The target is tRNA (adenine-N6)-methyltransferase from Vibrio.

Target sequence: MQHQALIERIPQLLEPDGVASFILPKAEGEDFIVLAKQAGLFVGRYCQVQPTTEKPVHRLLFELHLSPCLPVETRLVIREQQGYSEAFCQLTRDFYLKMS

Starting nanobody (both chains are numbered sequentially, not by an antibody scheme): QVQLQESGGGLVQAGGSLRLSCAASGRTDSLSTMGWFRQAPGKEREFVTAILLSVGITNYADSVKGRFTISRDNAKNTAYLQMNSLKPEDTAVYYCAGIDEGRGHRTTGFDYWGQGTQVTVSS

All structures and binding effects described here were inferred by computation, not observed at the bench.

## Mutant 1: G102A

G102A, in the binder's CDR3, ranked worse than the starting design, our initial baseline. The glycine had only grazed target residues E73 and T74, and with alanine the model could not place the binder reliably. Glycine permits backbone angles that other residues resist, so the loop may have depended on that freedom.

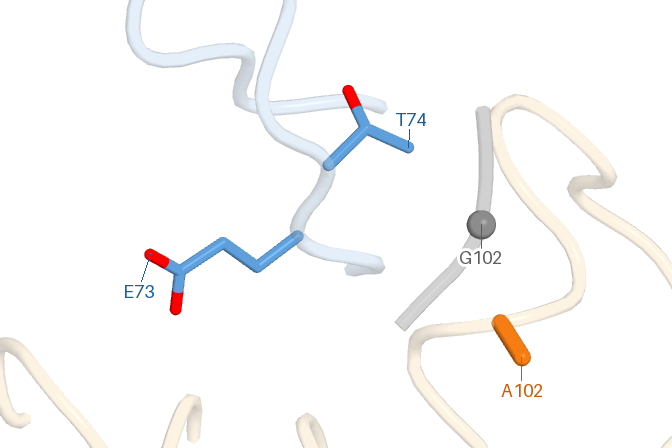
G102A overlaid on the earlier pose near target E73 and T74, with the old side chain gray, the new one orange and target residues blue. The close-ups each come from a single predicted structure, whose polar contacts are dashed; the text counts only contacts that most of the models share.

## Mutant 2: R103L

Next door in CDR3, R103L was predicted to bind more weakly. The arginine had made only a glancing contact with target T74, and the leucine mutant had no trustworthy pose. So faint a contact hardly explains the loss, though an exposed loop position may suit a charged side chain better than a greasy one.

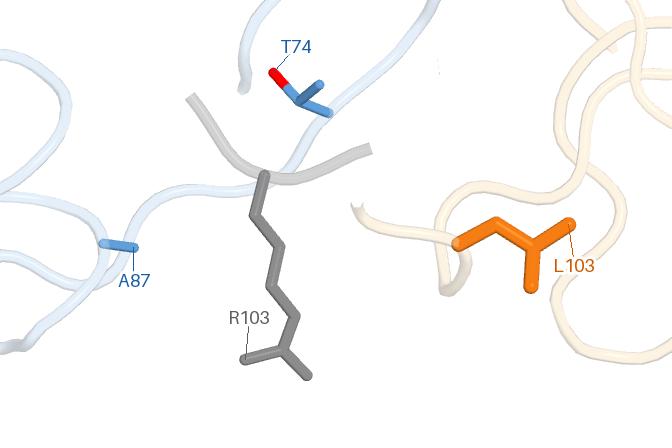
R103L overlaid on the earlier pose, with target T74 and A87.

## Mutant 3: I57R

Computed binding went down with I57R in CDR2. The isoleucine had rested against target I33, V43 and Y46, a largely hydrophobic patch where a helix meets a strand. The mutant's placement was uncertain, but a long, charged arginine was probably a poor match for that surface.

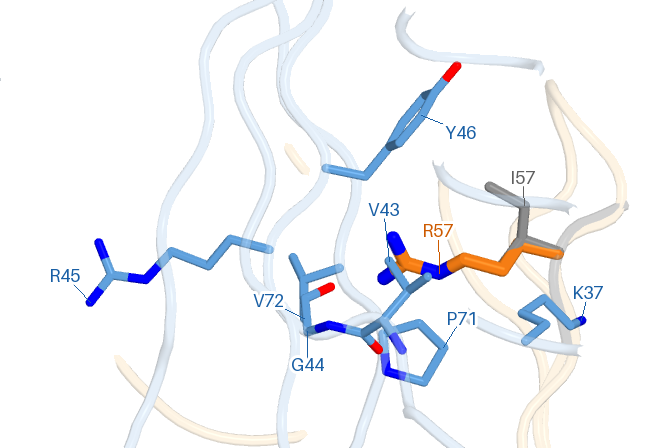
I57R overlaid on the earlier pose, with target residues including K37, V43 and Y46.

## Mutant 4: L52F

L52F, also in CDR2, ranked far worse. The leucine had nestled among target Y46, P71, V72 and E73, and with phenylalanine no convincing arrangement of the complex emerged. Since both side chains are hydrophobic, the likely trouble was the size and rigidity of the ring.

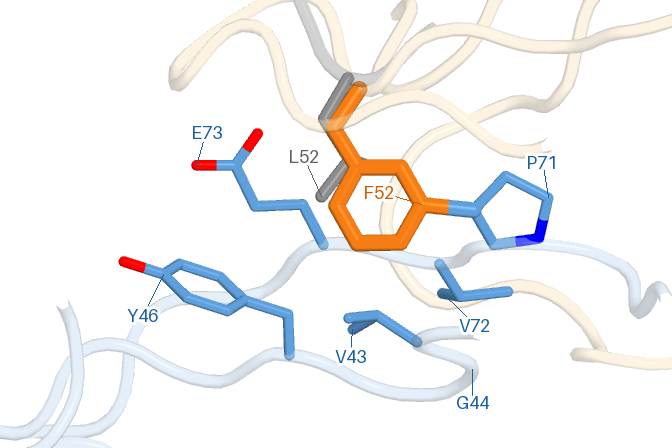
L52F beside target residues including Y46, P71, V72 and E73.

## Mutant 5: F110L

With F110L in CDR3, the binder was predicted to bind much more tightly. The leucine lay against target L70, just as the phenylalanine had, so the visible gains came elsewhere. Binder I99 reached L70, framework F47 met target C69, and G102 formed a backbone-to-backbone hydrogen bond with target R75. The smaller side chain may have let CDR3 settle against the target's strand. This mutant became the baseline.

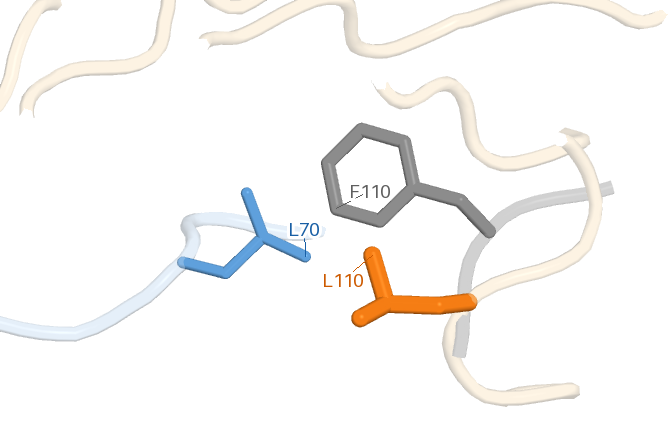
F110L next to target L70.

## Mutant 6: I99R

I99R, near the start of CDR3, was predicted to destabilize the complex. The isoleucine had touched target L70, whereas the arginine lay against V72, and the backbone bond from binder G102 to target R75 disappeared. Extra positive charge may have been unwelcome in a loop that approached a target arginine.

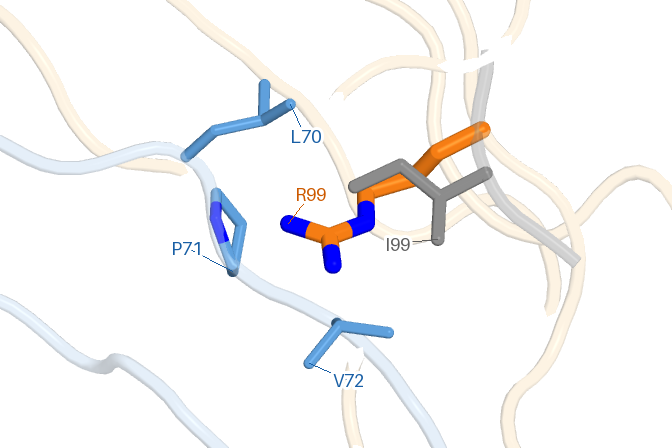
I99R with target L70, P71 and V72.

## Mutant 7: I57L

The conservative CDR2 edit I57L ranked worse. Leucine kept the contacts with target V43 and Y46 but no longer reached I33 on the helix. Taken with the arginine mutant, this suggested that the patch favored isoleucine's particular branching as well as its hydrophobicity.

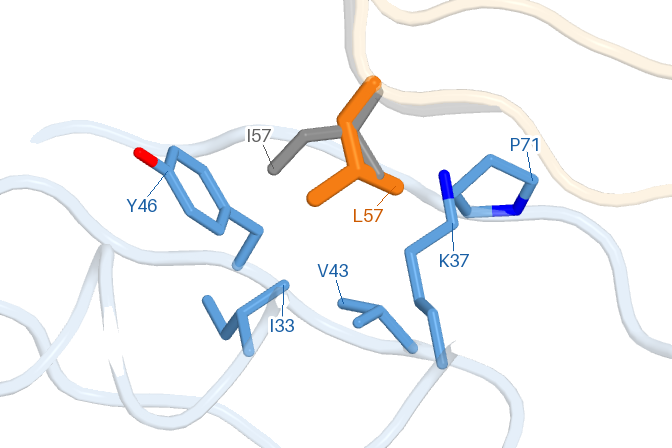
I57L with target residues including I33, V43 and Y46.

## Mutant 8: G102N

G102N made binding less likely, by the model. In this baseline, the CDR3 glycine hydrogen-bonded to the backbones of target E73 and R75, much as neighboring strands pair. Asparagine held no lasting contact with the target, and binder G104 lost its backbone bond to R75 too. As with alanine, adding a side chain seemed to disturb the loop.

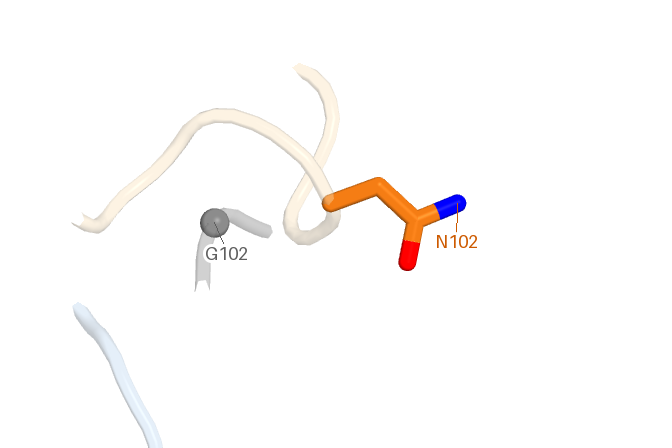
G102N with the old binder overlaid on the new pose, where no target residue is near enough to be drawn.

## Mutant 9: G104L

Computed binding also fell with G104L. The backbone of this CDR3 glycine had hydrogen-bonded to target T74 and to the main chain of R75. Leucine merely brushed R45 and T74, and the bond from binder G102 to R75 went as well. A bulky side chain probably kept the backbones from approaching closely.

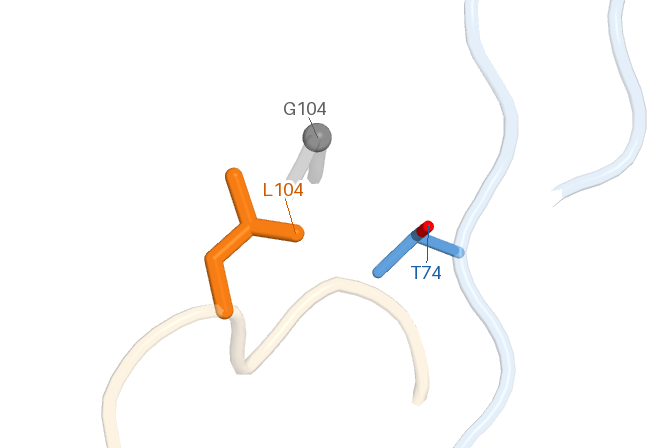
G104L near target T74, with the old binder overlaid on the new pose.

## Mutant 10: D111L

D111L, late in CDR3, was predicted to weaken binding. The aspartate had made no persistent target contact, and the leucine only skimmed target L70. The binder shifted, however, and G102 and G104 lost their pairing with the target backbone at E73 and R75. The aspartate may have been supporting the loop's shape from outside the interface.

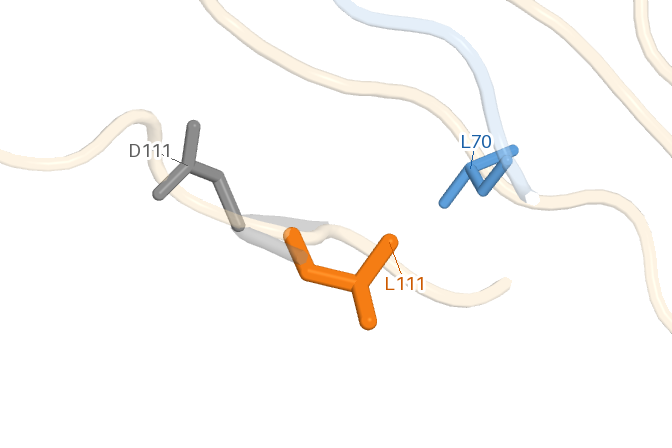
D111L near target L70.

## Mutant 11: T33H

In CDR1, T33H ranked far worse. The threonine had hydrogen-bonded to the backbone of target P71, and the histidine mutant could not be positioned with confidence. Histidine can donate a hydrogen bond too, but its larger ring probably could not do so in the same space.

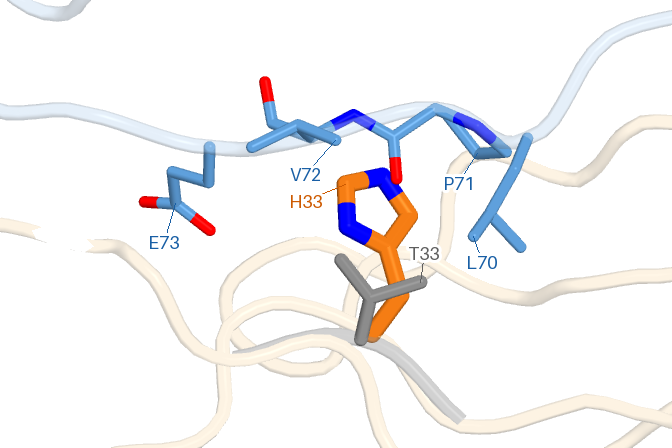
T33H overlaid on the earlier pose, with target L70, P71, V72 and E73.

## Mutant 12: L52Y

L52Y was predicted to bind much more weakly. The tyrosine kept this CDR2 position's contacts with target Y46, P71 and V72, added V43 and E73, and hydrogen-bonded to the backbones of V43 and G44. Binder S32 and S54 also gained contacts with E73.

Against that, binder F47 left target C69, N59 came away from P71, and G102 lost its backbone bond to E73. As with phenylalanine, the ring seemed too large, apparently making its own contacts at the expense of the surrounding fit.

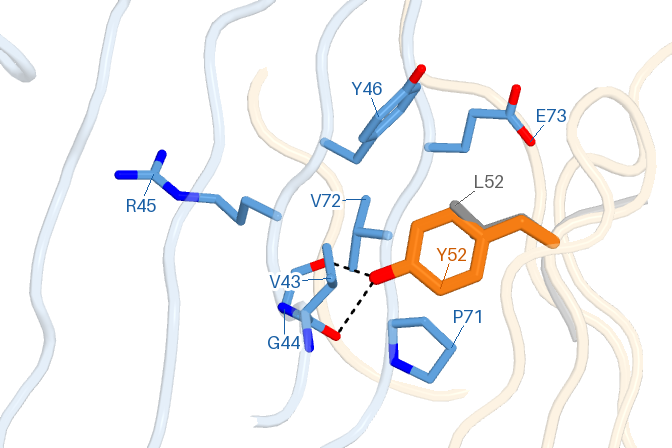
L52Y among target V43 to Y46 and P71 to E73.

## Mutant 13: I99E

I99E was predicted to stabilize the complex. Like arginine at this CDR3 position, glutamate traded target L70 for V72, but no loss of backbone pairing appeared, and binder E101 gained a contact with target E73. Negative charge may have suited a loop running near target R45 and R75. The contacts did not settle this, since E99 formed no salt bridge with the target and E101 lay near a like charge on E73. The baseline now became F110L/I99E.

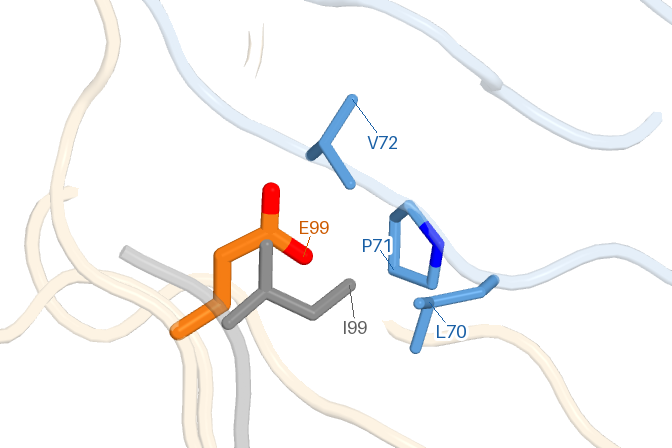
I99E with target L70, P71 and V72.

## Mutant 14: G102A

Repeated on the new baseline, G102A sent computed binding sharply down. Alanine kept the backbone bond to target E73 but lost the one to R75. Binder I57 parted from target I33 and D62 from P68. New contacts from binder T33 to target P71 and F47 to P68 evidently did not compensate, nor did relief of the like-charge approach between E101 and E73. Even a methyl group seemed too much here.

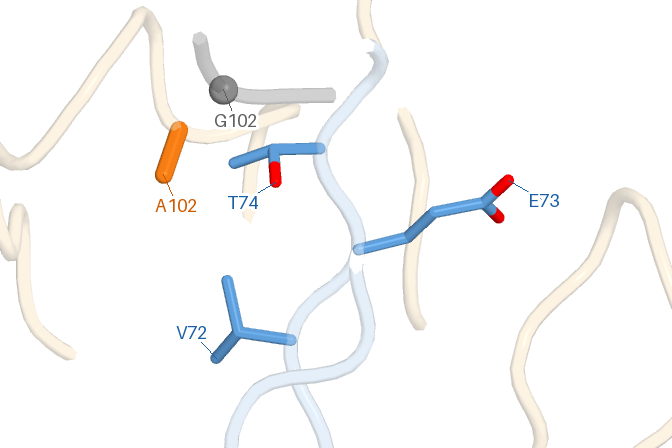
G102A with target V72, E73 and T74.

## Mutant 15: V55A

Trimming CDR2 with V55A ranked worse. Alanine still touched target Y46, but neighboring binder S54 lost its hydrogen bond to target E73. Valine's extra bulk probably covered the tyrosine better and helped hold the serine in position.

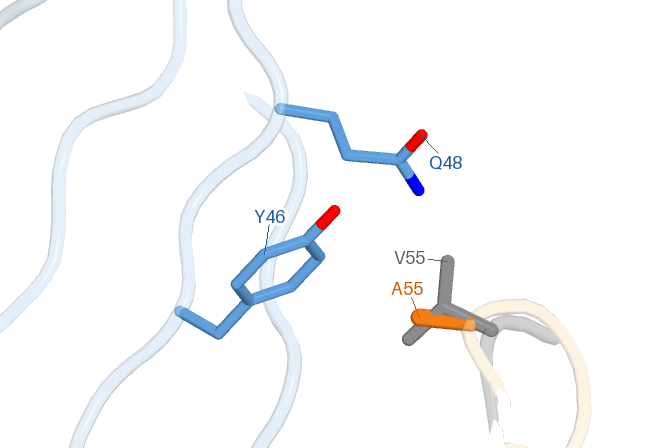
V55A with target Y46 and Q48.

## Mutant 16: H105Y

H105Y in CDR3 left predicted binding essentially unchanged. The backbone hydrogen bond to target R45 survived, while the side chain exchanged contacts with Q90 and L91 on a target helix for one with R45. Binder L52 also lost touch with target E73. The backbone bond may have mattered more than the choice of ring, and the baseline kept its histidine.

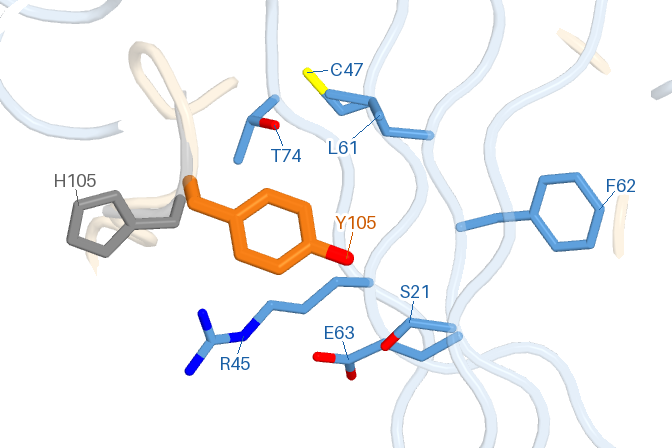
H105Y with target residues including R45, C47 and T74.

## Mutant 17: L110M

By the model, L110M was far less likely to bind. Methionine still met target L70, and binder F47 picked up P68, but E99 lost V72 and E101 moved away from E73, shedding both its packing and the like-charge approach. Phenylalanine, leucine and methionine had all reached L70, so that contact alone could not explain their ranking. Leucine's compact, branched shape probably seated the rest of CDR3 best.

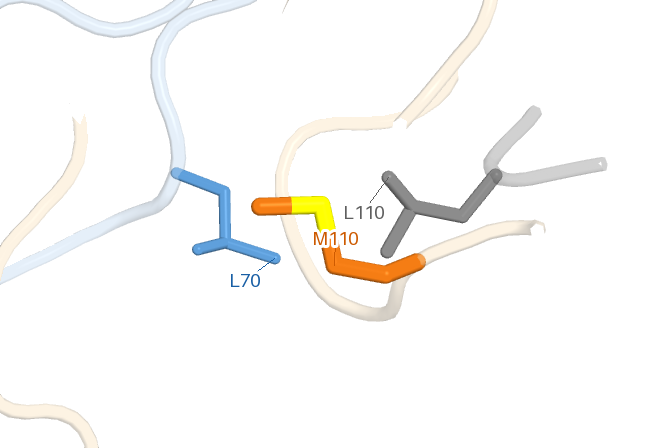
L110M next to target L70.

## The final design and the target's preferences

The best design overall was F110L/I99E, which ranked far better than the start, with a moderately confident predicted interface.

Final sequence: QVQLQESGGGLVQAGGSLRLSCAASGRTDSLSTMGWFRQAPGKEREFVTAILLSVGITNYADSVKGRFTISRDNAKNTAYLQMNSLKPEDTAVYYCAGEDEGRGHRTTGLDYWGQGTQVTVSS

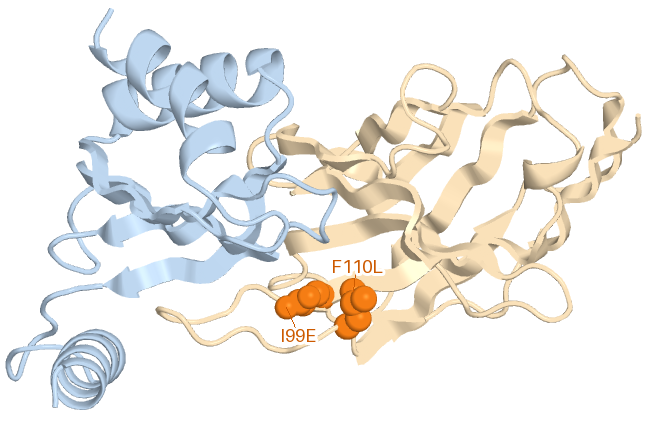
The final complex, with the target pale blue, the binder pale orange and the side chains that differ from the start as orange spheres.

The predictions favored aliphatic side chains of the right shape on the target's hydrophobic surface: binder L52 against Y46, P71 and V72, I57 against I33, V43 and Y46, V55 on Y46, and L110 on L70. Aromatic rings at 52 or 110 were disfavored, as were arginine at 57, alanine at 55, and even the near matches of leucine at 57 and methionine at 110. Binder F47, T58 and N59 added modelled contacts around target C69, K37 and V43, though none was tested.

Along the target strand from V72 to R75, the predictions favored glycine at binder 102 and 104, whose backbones paired with the target's, and glutamate over isoleucine or arginine at 99. In the final model, binder E101 formed a salt bridge with target R75, and R103 with E80. Position 105 accepted histidine or tyrosine, whereas T33 fared better than histidine and the charged R103 and D111 better than leucine. Above all, the predictions argued against adding bulk or local contacts at the cost of CDR3's backbone pairing.